# Side-chain replacements in a minibinder against a DUF4258 protein

The target was a DUF4258 domain-containing protein, and the sequence used may represent just one domain of it.

Target sequence: MAAAYARGRKGILYATTLAKVTFTRVEIRASARKHGISDEAMLHAYRNALRYVELEYNGEVQLLVIGTDQTGRLIELVIPADQPPRIIHADELRQKFYSYLR

The site combined a strand surface, bearing both hydrophobic and acidic side chains, with neighbouring loops and part of a helix. The binder was a helical minibinder of 94 residues.

Starting binder: DFLEKTQEEAKELKKMVREGPKSEEEFEEFARKLKRFVKKTYLLMLPGNEEAKKVFNEALKLYNYIEENGYENEGIKDLLKRFEKGQEEFIKSQ

The predicted pose of the binder on its target:
Amino acid sequence: MAAAYARGRKGILYATTLAKVTFTRVEIRASARKHGISDEAMLHAYRNALRYVELEYNGEVQLLVIGTDQTGRLIELVIPADQPPRIIHADELRQKFYSYLR
Amino acid sequence: DFLEKTQEEAKELKKMVREGPKSEEEFEEFARKLKRFVKKTYLLMLPGNEEAKKVFNEALKLYNYIEENGYENEGIKDLLKRFEKGQEEFIKSQ
């Protein structure tokens, strides 16, 4: 009986139809522009990612993307686990993350 | 590393499915871990991991079902089978 517990309707994730979720594009939010990384640099780093790293913020998982801009400069991006797919942070890669490249 | 950690979580979830939750506490733990797994596979599929995309879809269906209906035996069987298949393919991916 306990194993068949009904939790109710709360906790439904991703209200969209499961078969129709597409992730061909990622949006850039104003918060991602705060450190002067251009949209083109962010998209370059996203498309040319070197590493994907798990972050946790307030109990929620986020994706840290480490890639390069068009000149080879190392860029970090943060993408939350919510829809729509979006970059909410971008900056030059912080030294504390360099170990992920080894 | 994100992929590898997520694959390890897949293995843990596969074990929990095989054993089945035996209490409300075990069901809540399973649901929490499945929810996190759904979010991690979502993040992995964004840059194009096809195995993550496949298991994400099955994990999401399973999670939404159990949140609405509980771990109900008749309605969950096909979802568990499809989830386990997706898990196996995801665990084997590079």

All structures, and all judgements of whether binding rose, fell or held, were computed rather than measured. Every replacement was made in the binder, on the current lead, which at first was the starting design.

## Trial 1: tyrosine 42 to tryptophan, leucine 46 to tryptophan

In binder helix 2, Tyr42 lay against target Tyr14 and Ala81 to Gln83, hydrogen-bonding to the Asp82 backbone. Binder Leu46 touched target Pro85, and its backbone hydrogen-bonded to target Tyr46. Compared with the current lead, the two tryptophans produced far looser predicted binding. No reliable complex emerged. The larger rings may have crowded the target loop, and the lead was kept.

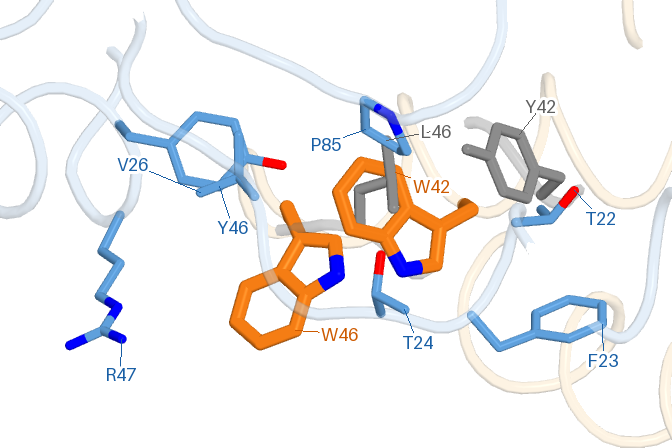
Tyrosine 42 and leucine 46 to tryptophan near target Phe23, Tyr46 and Pro85, with old side chains gray, new ones orange and target residues blue. These views use one predicted model apiece and draw its polar contacts as dashes; the description keeps to bonds found in a majority of the models.

## Trial 2: phenylalanine 56 to tryptophan, glutamate 67 to arginine

In binder helix 3, Phe56 met target Tyr14 and Glu67 met target Gly11. The variant's predicted grip was far looser than before, and its placement was uncertain. Position 56 may have needed phenylalanine's particular shape, or Arg67 may have been repelled by target Arg9 and Lys10. Neither replacement was retained.

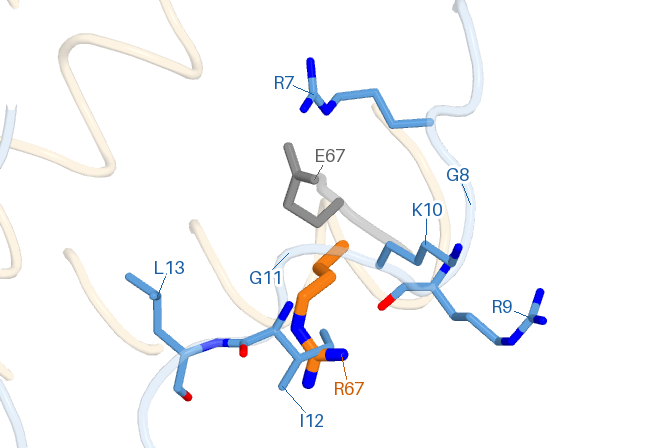
Glutamate 67 to arginine, overlaid on the earlier pose beside target Arg7 to Leu13.

## Trial 3: tyrosine 42 to arginine, leucine 60 to isoleucine

Binder Tyr42 bridged target Tyr14 and the Asp82 loop, while binder Leu60 rested on target Leu13 and Tyr14. The binder carrying Arg42 and Ile60 was predicted to underperform the current lead badly, with no dependable pose. Arginine lacks tyrosine's aromatic ring and isoleucine branches closer to the backbone, so either could have spoiled the fit around target Tyr14. The lead stood.

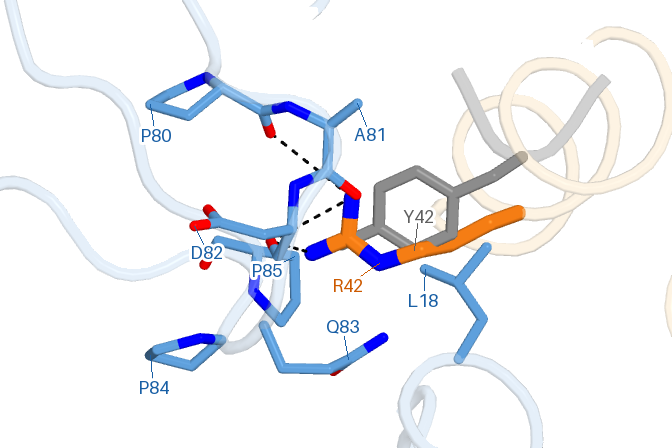
Tyrosine 42 to arginine beside target Leu18 and Pro80 to Pro85.

## Trial 4: proline 47 to alanine, glutamate 68 to threonine

Binder Pro47, in helix 2, touched target Tyr52; binder Glu68, in helix 3, had no lasting partner. The replacements produced much looser computed binding than the current lead and were dropped. The complex could not be modelled with confidence. Alanine perhaps offered target Tyr52 too little surface, although threonine could also have weakened helix 3.

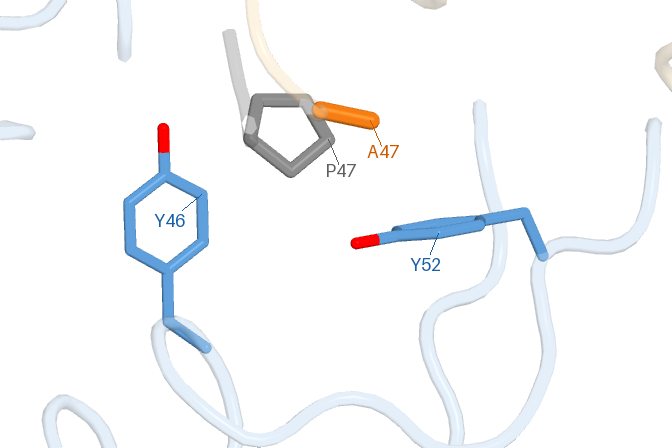
Proline 47 to alanine near target Tyr46 and Tyr52.

## Trial 5: proline 21 to glycine, tyrosine 71 to phenylalanine

Both were binder loop residues: Pro21 made no steady contact, and Tyr71 only grazed target Tyr5. The variant's modelled grip was far looser than before, so the lead stayed.

Neither new residue engaged the target, but the binder shifted. Its Leu43 backbone and Pro47 reached target Tyr46, and its Leu44 reached target Tyr52. Meanwhile binder Val38 and Tyr42 lost target Tyr14, and binder Lys40 lost target Val61. Altered loops may have traded valuable packing for poorer contacts.

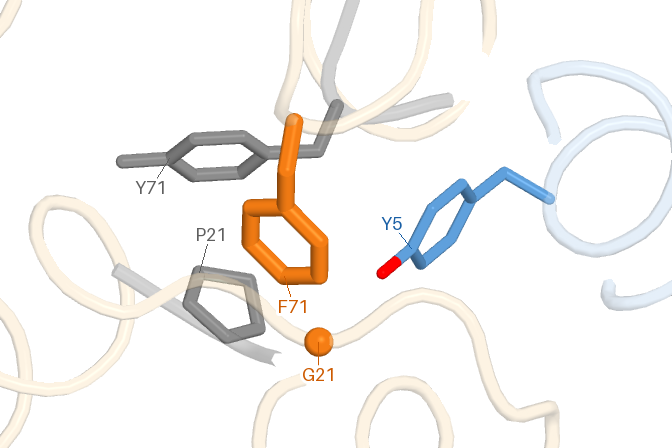
Tyrosine 71 to phenylalanine and proline 21 to glycine, with target Tyr5 drawn and the old binder overlaid on the new pose.

## Trial 6: lysine 35 to methionine, leucine 43 to histidine

In binder helix 2, Lys35 leaned on target Leu13, and Leu43 sat among target Val61, Gln62, Leu63, Ile79 and Ala81. The binder carrying Met35 and His43 fell far short of the current lead in predicted binding and was set aside. It found no trustworthy pose. A polar ring on that largely hydrophobic patch was a plausible cause, though Met35 was not tested alone.

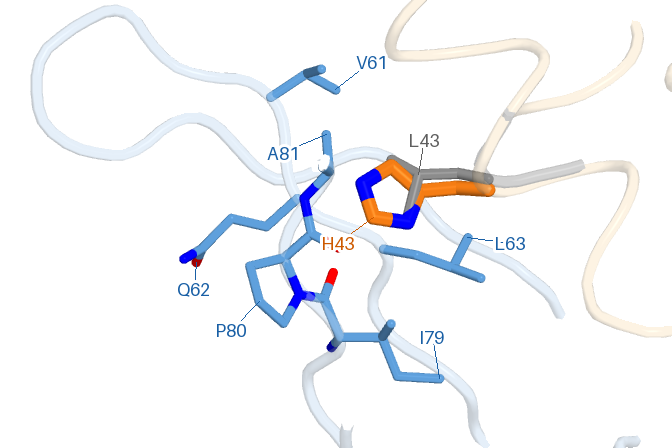
Leucine 43 to histidine, overlaid on the earlier pose near target Val61, Leu63, Ile79 and Ala81.

## Trial 7: lysine 40 to arginine, phenylalanine 56 to glutamate

Binder Lys40, in helix 2, formed a salt bridge with target Glu54 and touched target Val61. Binder Phe56 met target Tyr14. Against the current lead, the replacements produced far looser predicted binding and no credible complex. Arginine kept the charge but changed its geometry, while glutamate put a charge where a ring had been. Either could have hurt, and both were discarded.

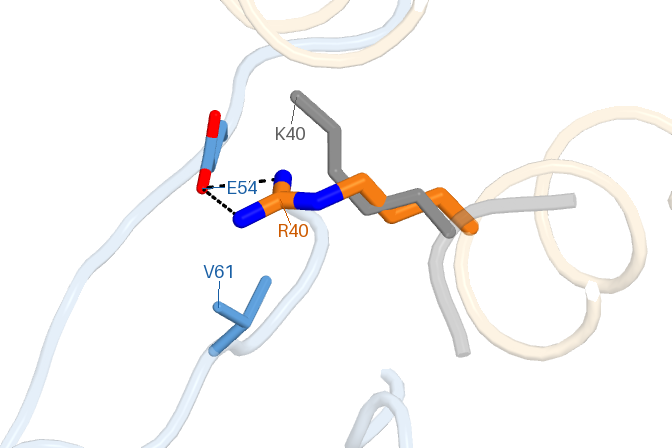
Lysine 40 to arginine beside target Glu54 and Val61.

## Trial 8: glutamate 28 to lysine, lysine 40 to glutamate

Binder Glu28, in helix 2, had no steady target contact, whereas binder Lys40 paired with target Glu54. The variant's computed grip was much looser than before, with its position unresolved. Glu40 probably turned an attraction into a repulsion, although the effect of Lys28 could not be separated. The lead was unchanged.

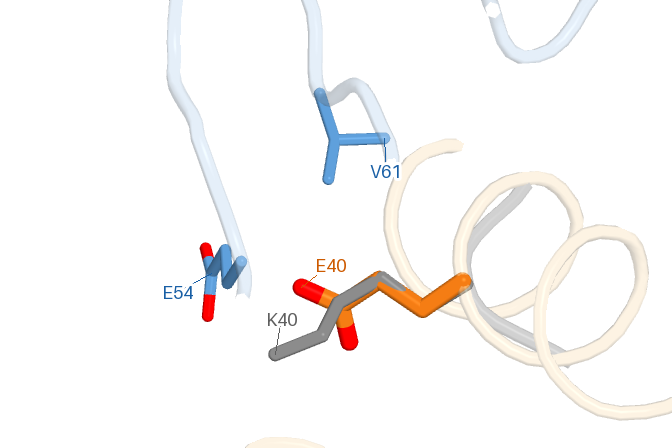
Lysine 40 to glutamate, overlaid on the earlier pose beside target Glu54 and Val61.

## Trial 9: serine 23 to threonine, alanine 31 to lysine

Neither binder Ser23, in a loop, nor binder Ala31, in helix 2, touched the target consistently. The binder carrying Thr23 and Lys31 outperformed the current lead in predicted binding and took its place. The new side chains also lacked steady contacts, but the pose shifted and binder Glu68 reached target Ile12. Any benefit was presumably indirect, and the contacts did not single out either replacement.

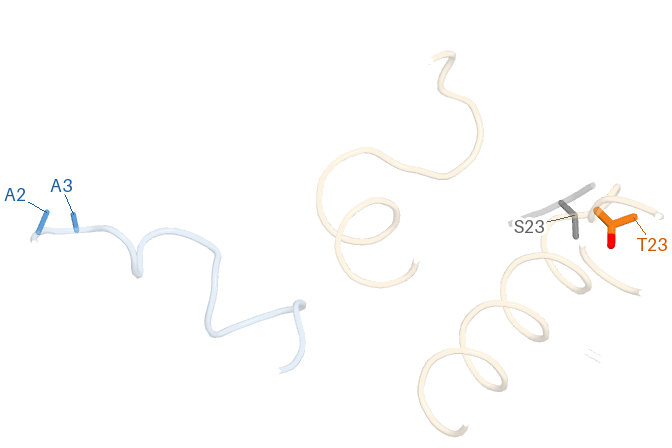
Serine 23 to threonine near target Ala2 and Ala3.

## Trial 10: lysine 35 to glutamate, proline 47 to phenylalanine

Binder Lys35 touched target Leu13, and binder Pro47 touched target Tyr52. The replacements produced predicted binding about equivalent to that of the current lead, which was kept.

Glu35 let go of target Leu13, while Phe47 spread across target Tyr46, Tyr52, Leu63 and Val65. Binder Arg36 gained target Val61, binder Leu43 lost target Val61 and Gln62, and the backbone hydrogen bond from binder Leu46 disappeared. Gains and losses may have cancelled.

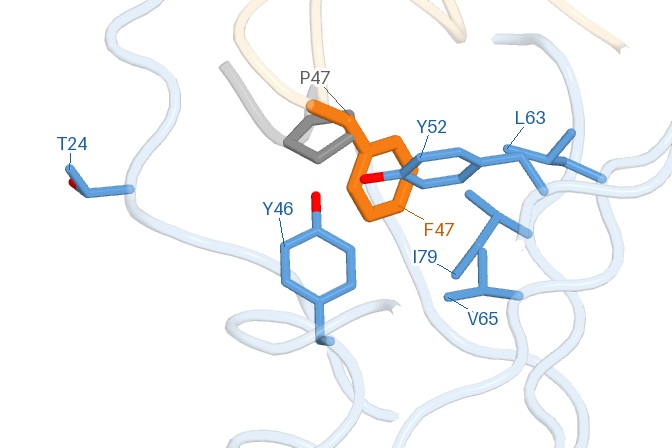
Proline 47 to phenylalanine among target Tyr46, Tyr52, Leu63 and Val65.

## Trial 11: leucine 43 to glutamine, glutamate 68 to methionine

Binder Leu43 occupied the patch around target Leu63 and Ile79, and binder Glu68 now touched target Ile12. The variant's predicted grip was far looser than before, and no convincing pose was found. Like histidine, glutamine may have been too polar for this patch, although Met68 could have contributed. Neither was carried forward.

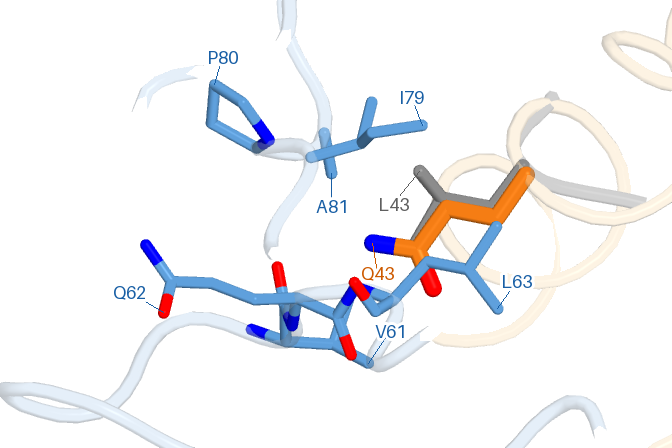
Leucine 43 to glutamine, overlaid on the earlier pose near target Val61, Leu63, Ile79 and Ala81.

## Trial 12: leucine 46 to tryptophan, asparagine 64 to glycine

Binder Leu46 contacted target Tyr46 and Pro85. Binder Asn64, in helix 3, touched target Ile12 and hydrogen-bonded to the Leu13 backbone. The binder carrying Trp46 and Gly64 was computed to underperform the current lead by a wide margin and was dropped. Its placement was unreliable. Tryptophan may again have been too bulky, while glycine removed the hydrogen-bonding side chain and tends to loosen helices.

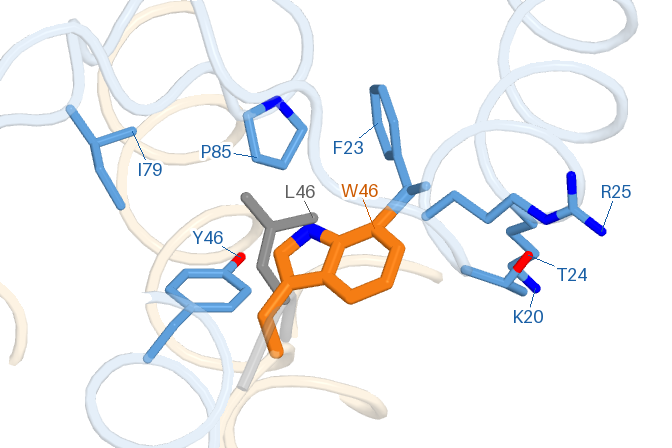
Leucine 46 to tryptophan near target Lys20, Phe23, Tyr46, Ile79 and Pro85.

## Trial 13: lysine 40 to asparagine, tyrosine 63 to tryptophan

Binder Lys40 paired with target Glu54, and binder Tyr63, in helix 3, lay against target Leu13. The replacements produced far looser modelled binding than the current lead, without a well-defined complex. Short, neutral asparagine could not form the salt bridge, and tryptophan may have crowded target Leu13. The lead remained.

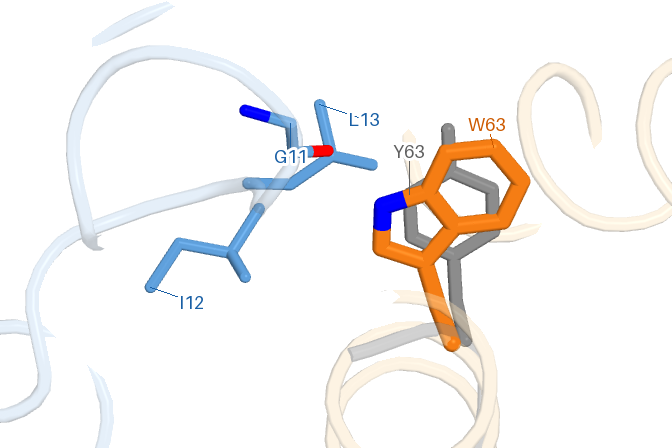
Tyrosine 63 to tryptophan, overlaid on the earlier pose beside target Gly11, Ile12 and Leu13.

## Trial 14: lysine 35 to arginine, leucine 43 to asparagine

Binder Lys35 rested on target Leu13, and binder Leu43 on the hydrophobic strand patch. The variant's predicted grip was much looser than before, its pose was uncertain, and it was discarded. Histidine, glutamine and asparagine at position 43 had now all accompanied large losses. That pattern suggested a need for a nonpolar side chain, though each had come with another replacement.

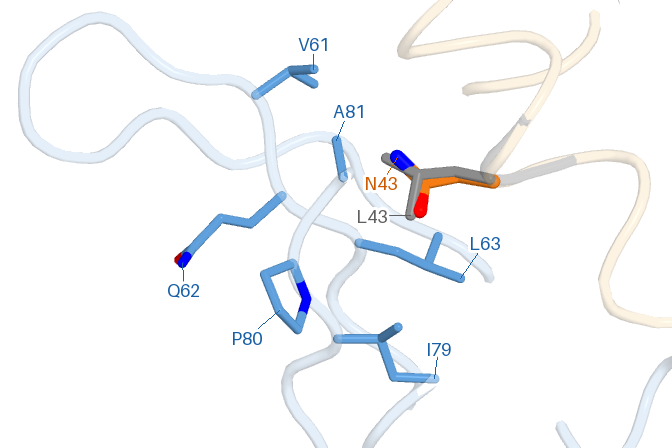
Leucine 43 to asparagine, overlaid on the earlier pose near target Val61, Leu63, Ile79 and Ala81.

## Trial 15: glutamate 8 to arginine, proline 47 to phenylalanine

Binder Glu8, in helix 1, had no steady partner, and binder Pro47 touched target Tyr52. The binder carrying Arg8 and Phe47 outperformed the current lead in predicted binding and succeeded it.

Arg8 made no lasting contact. Phe47 again covered target Tyr46, Tyr52, Leu63 and Val65, with the same gains and losses at binder Arg36, Leu43 and Leu46 as in trial 10. The ring probably suited this aromatic and aliphatic hollow, and Glu35 may have masked that benefit earlier. However, Arg8 could also have helped by making the binder less negative near the target's acidic residues.

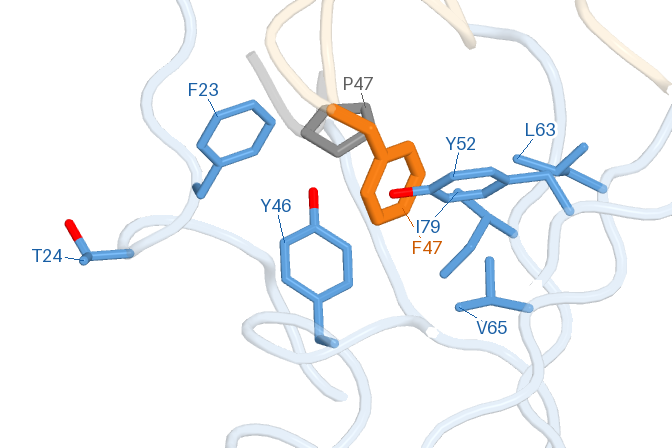
Proline 47 to phenylalanine near target Phe23, Tyr46, Tyr52, Leu63, Val65 and Ile79.

## Trial 16: lysine 35 to glutamate, alanine 52 to serine

Binder Lys35 touched target Leu13; binder Ala52, in helix 3, had no steady contact. The replacements produced looser predicted binding than the current lead and were not kept.

The pose shifted, and Glu35 exchanged target Leu13 for a salt bridge with target Arg9. Binder Met45 gained target Val21, binder Lys40 lost target Val61, and Ser52 stayed unengaged. The new ion pair apparently did not repay the lost packing, consistent with trial 10, although Ser52 may have shared the cost.

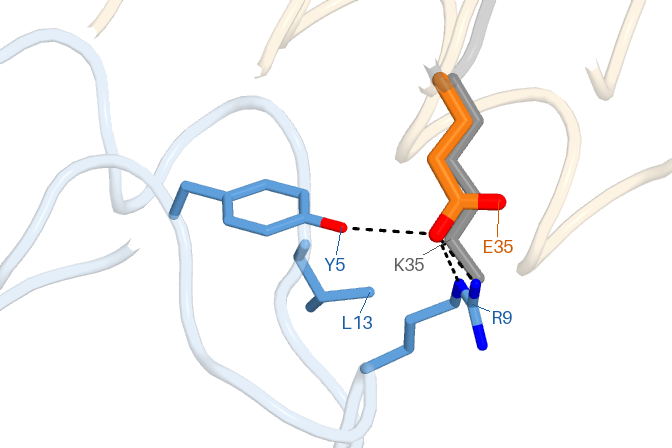
Lysine 35 to glutamate near target Tyr5, Arg9 and Leu13.

## Trial 17: phenylalanine 2 to methionine, tyrosine 42 to phenylalanine

Binder Phe2, in helix 1, lay across target Tyr52, Glu54 and Leu63. Binder Tyr42 hydrogen-bonded to the target Asp82 backbone. The variant's computed grip was far looser than before, and no secure pose emerged. Phe42 kept the ring but lacked the hydroxyl that presumably made that bond, while Met2 gave up a flat aromatic face. Either might have mattered, and the lead stood.

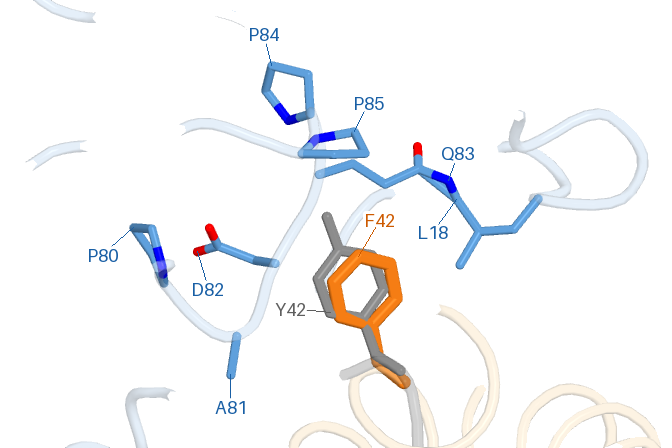
Tyrosine 42 to phenylalanine beside target Leu18 and Pro80 to Pro85.

## Trial 18: proline 21 to isoleucine, arginine 32 to lysine

Neither binder Pro21, in its loop, nor binder Arg32, in helix 2, held a target contact. The binder carrying Ile21 and Lys32 roughly matched the current lead in predicted binding and did not displace it. Both new residues stayed clear of the target, which probably explained the tolerance. Proline itself therefore seemed dispensable here, though the flexible glycine of trial 5 might not have been tolerated.

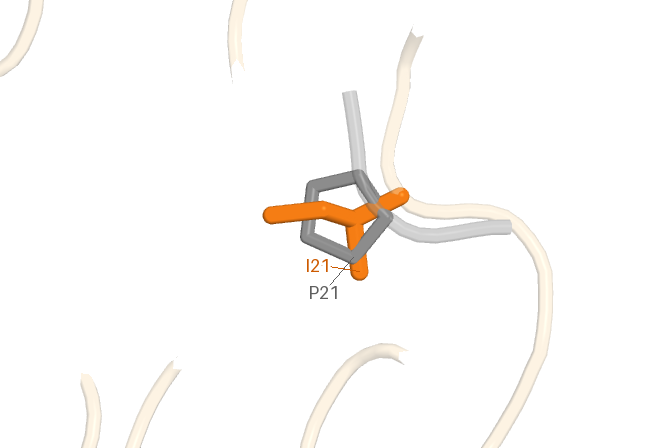
Proline 21 to isoleucine, with no target residue close enough to be drawn.

## Trial 19: tyrosine 42 to glutamine, tyrosine 71 to phenylalanine

Binder Tyr42 linked target Tyr14 to the Asp82 loop, while binder Tyr71 had no steady contact. The replacements produced far looser predicted binding than the current lead and were dropped.

Gln42 hydrogen-bonded to target Gln83 but lost the ring's packing and the Asp82 bond, and Phe71 stayed unengaged. In the shifted pose, binder Leu60 and Glu68 gained target Ala15 and Ile12, respectively. Binder Val38 lost target Tyr14, binder Lys5 lost its salt bridge to target Glu54, and binder Lys40 no longer lay against that glutamate. Position 42 appeared to need tyrosine's ring and hydroxyl together, but Phe71 had also accompanied the loss in trial 5.

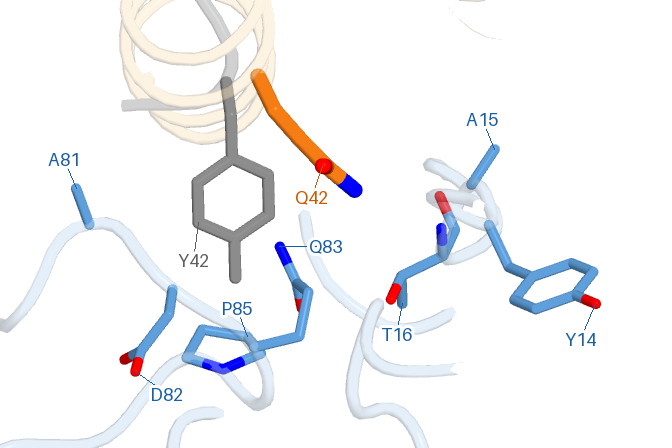
Tyrosine 42 to glutamine near target Tyr14, Ala81, Asp82 and Gln83.

## The final design and what the target favored

The best design was the lead from trial 15. It carried glutamate 8 to arginine, serine 23 to threonine, alanine 31 to lysine and proline 47 to phenylalanine. It was predicted to bind far better than the starting design, with a confidently modelled interface.

Final binder: DFLEKTQREAKELKKMVREGPKTEEEFEEFKRKLKRFVKKTYLLMLFGNEEAKKVFNEALKLYNYIEENGYENEGIKDLLKRFEKGQEEFIKSQ

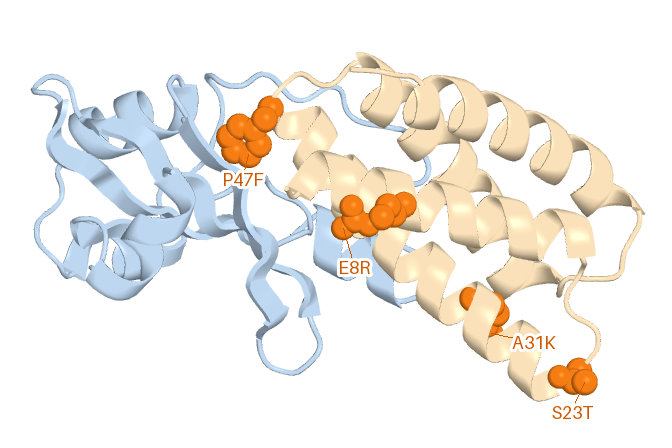
The whole final complex, with the target pale blue, the binder pale orange and the side chains that differ from the start as orange spheres.

Because replacements came in pairs, preferences at single positions remained inferences. On the target's strands, the predictions favored hydrophobic cover: binder Phe47 against target Tyr46, Tyr52, Leu63 and Val65, binder Leu43 against target Leu63, Ile79 and Ala81, and binder Phe2 against target Tyr52 and Leu63. Beside this patch they favored positive charge, with binder Lys5, Arg36 and Lys40 pairing with target Glu54, and binder Lys39 with target Glu60.

At the target's loops, the predictions favored tyrosine at binder position 42, for both packing and the hydrogen bond to the target Asp82 backbone, and leucine at binder position 46 against target Pro85. Target Leu13 and Tyr14 were enclosed by binder Lys35, Val38, Phe56, Leu60 and Tyr63, with binder Asn64 bonding to the Leu13 backbone.

The predictions argued against polar residues at binder position 43, glutamate at 35 or 56, alanine at 47, glycine at 64, and tryptophan at 42, 46, 56 or 63. They also favored leaving binder Lys40 and Tyr42 as they were, since even variants with close substitutes there were predicted to bind far more weakly.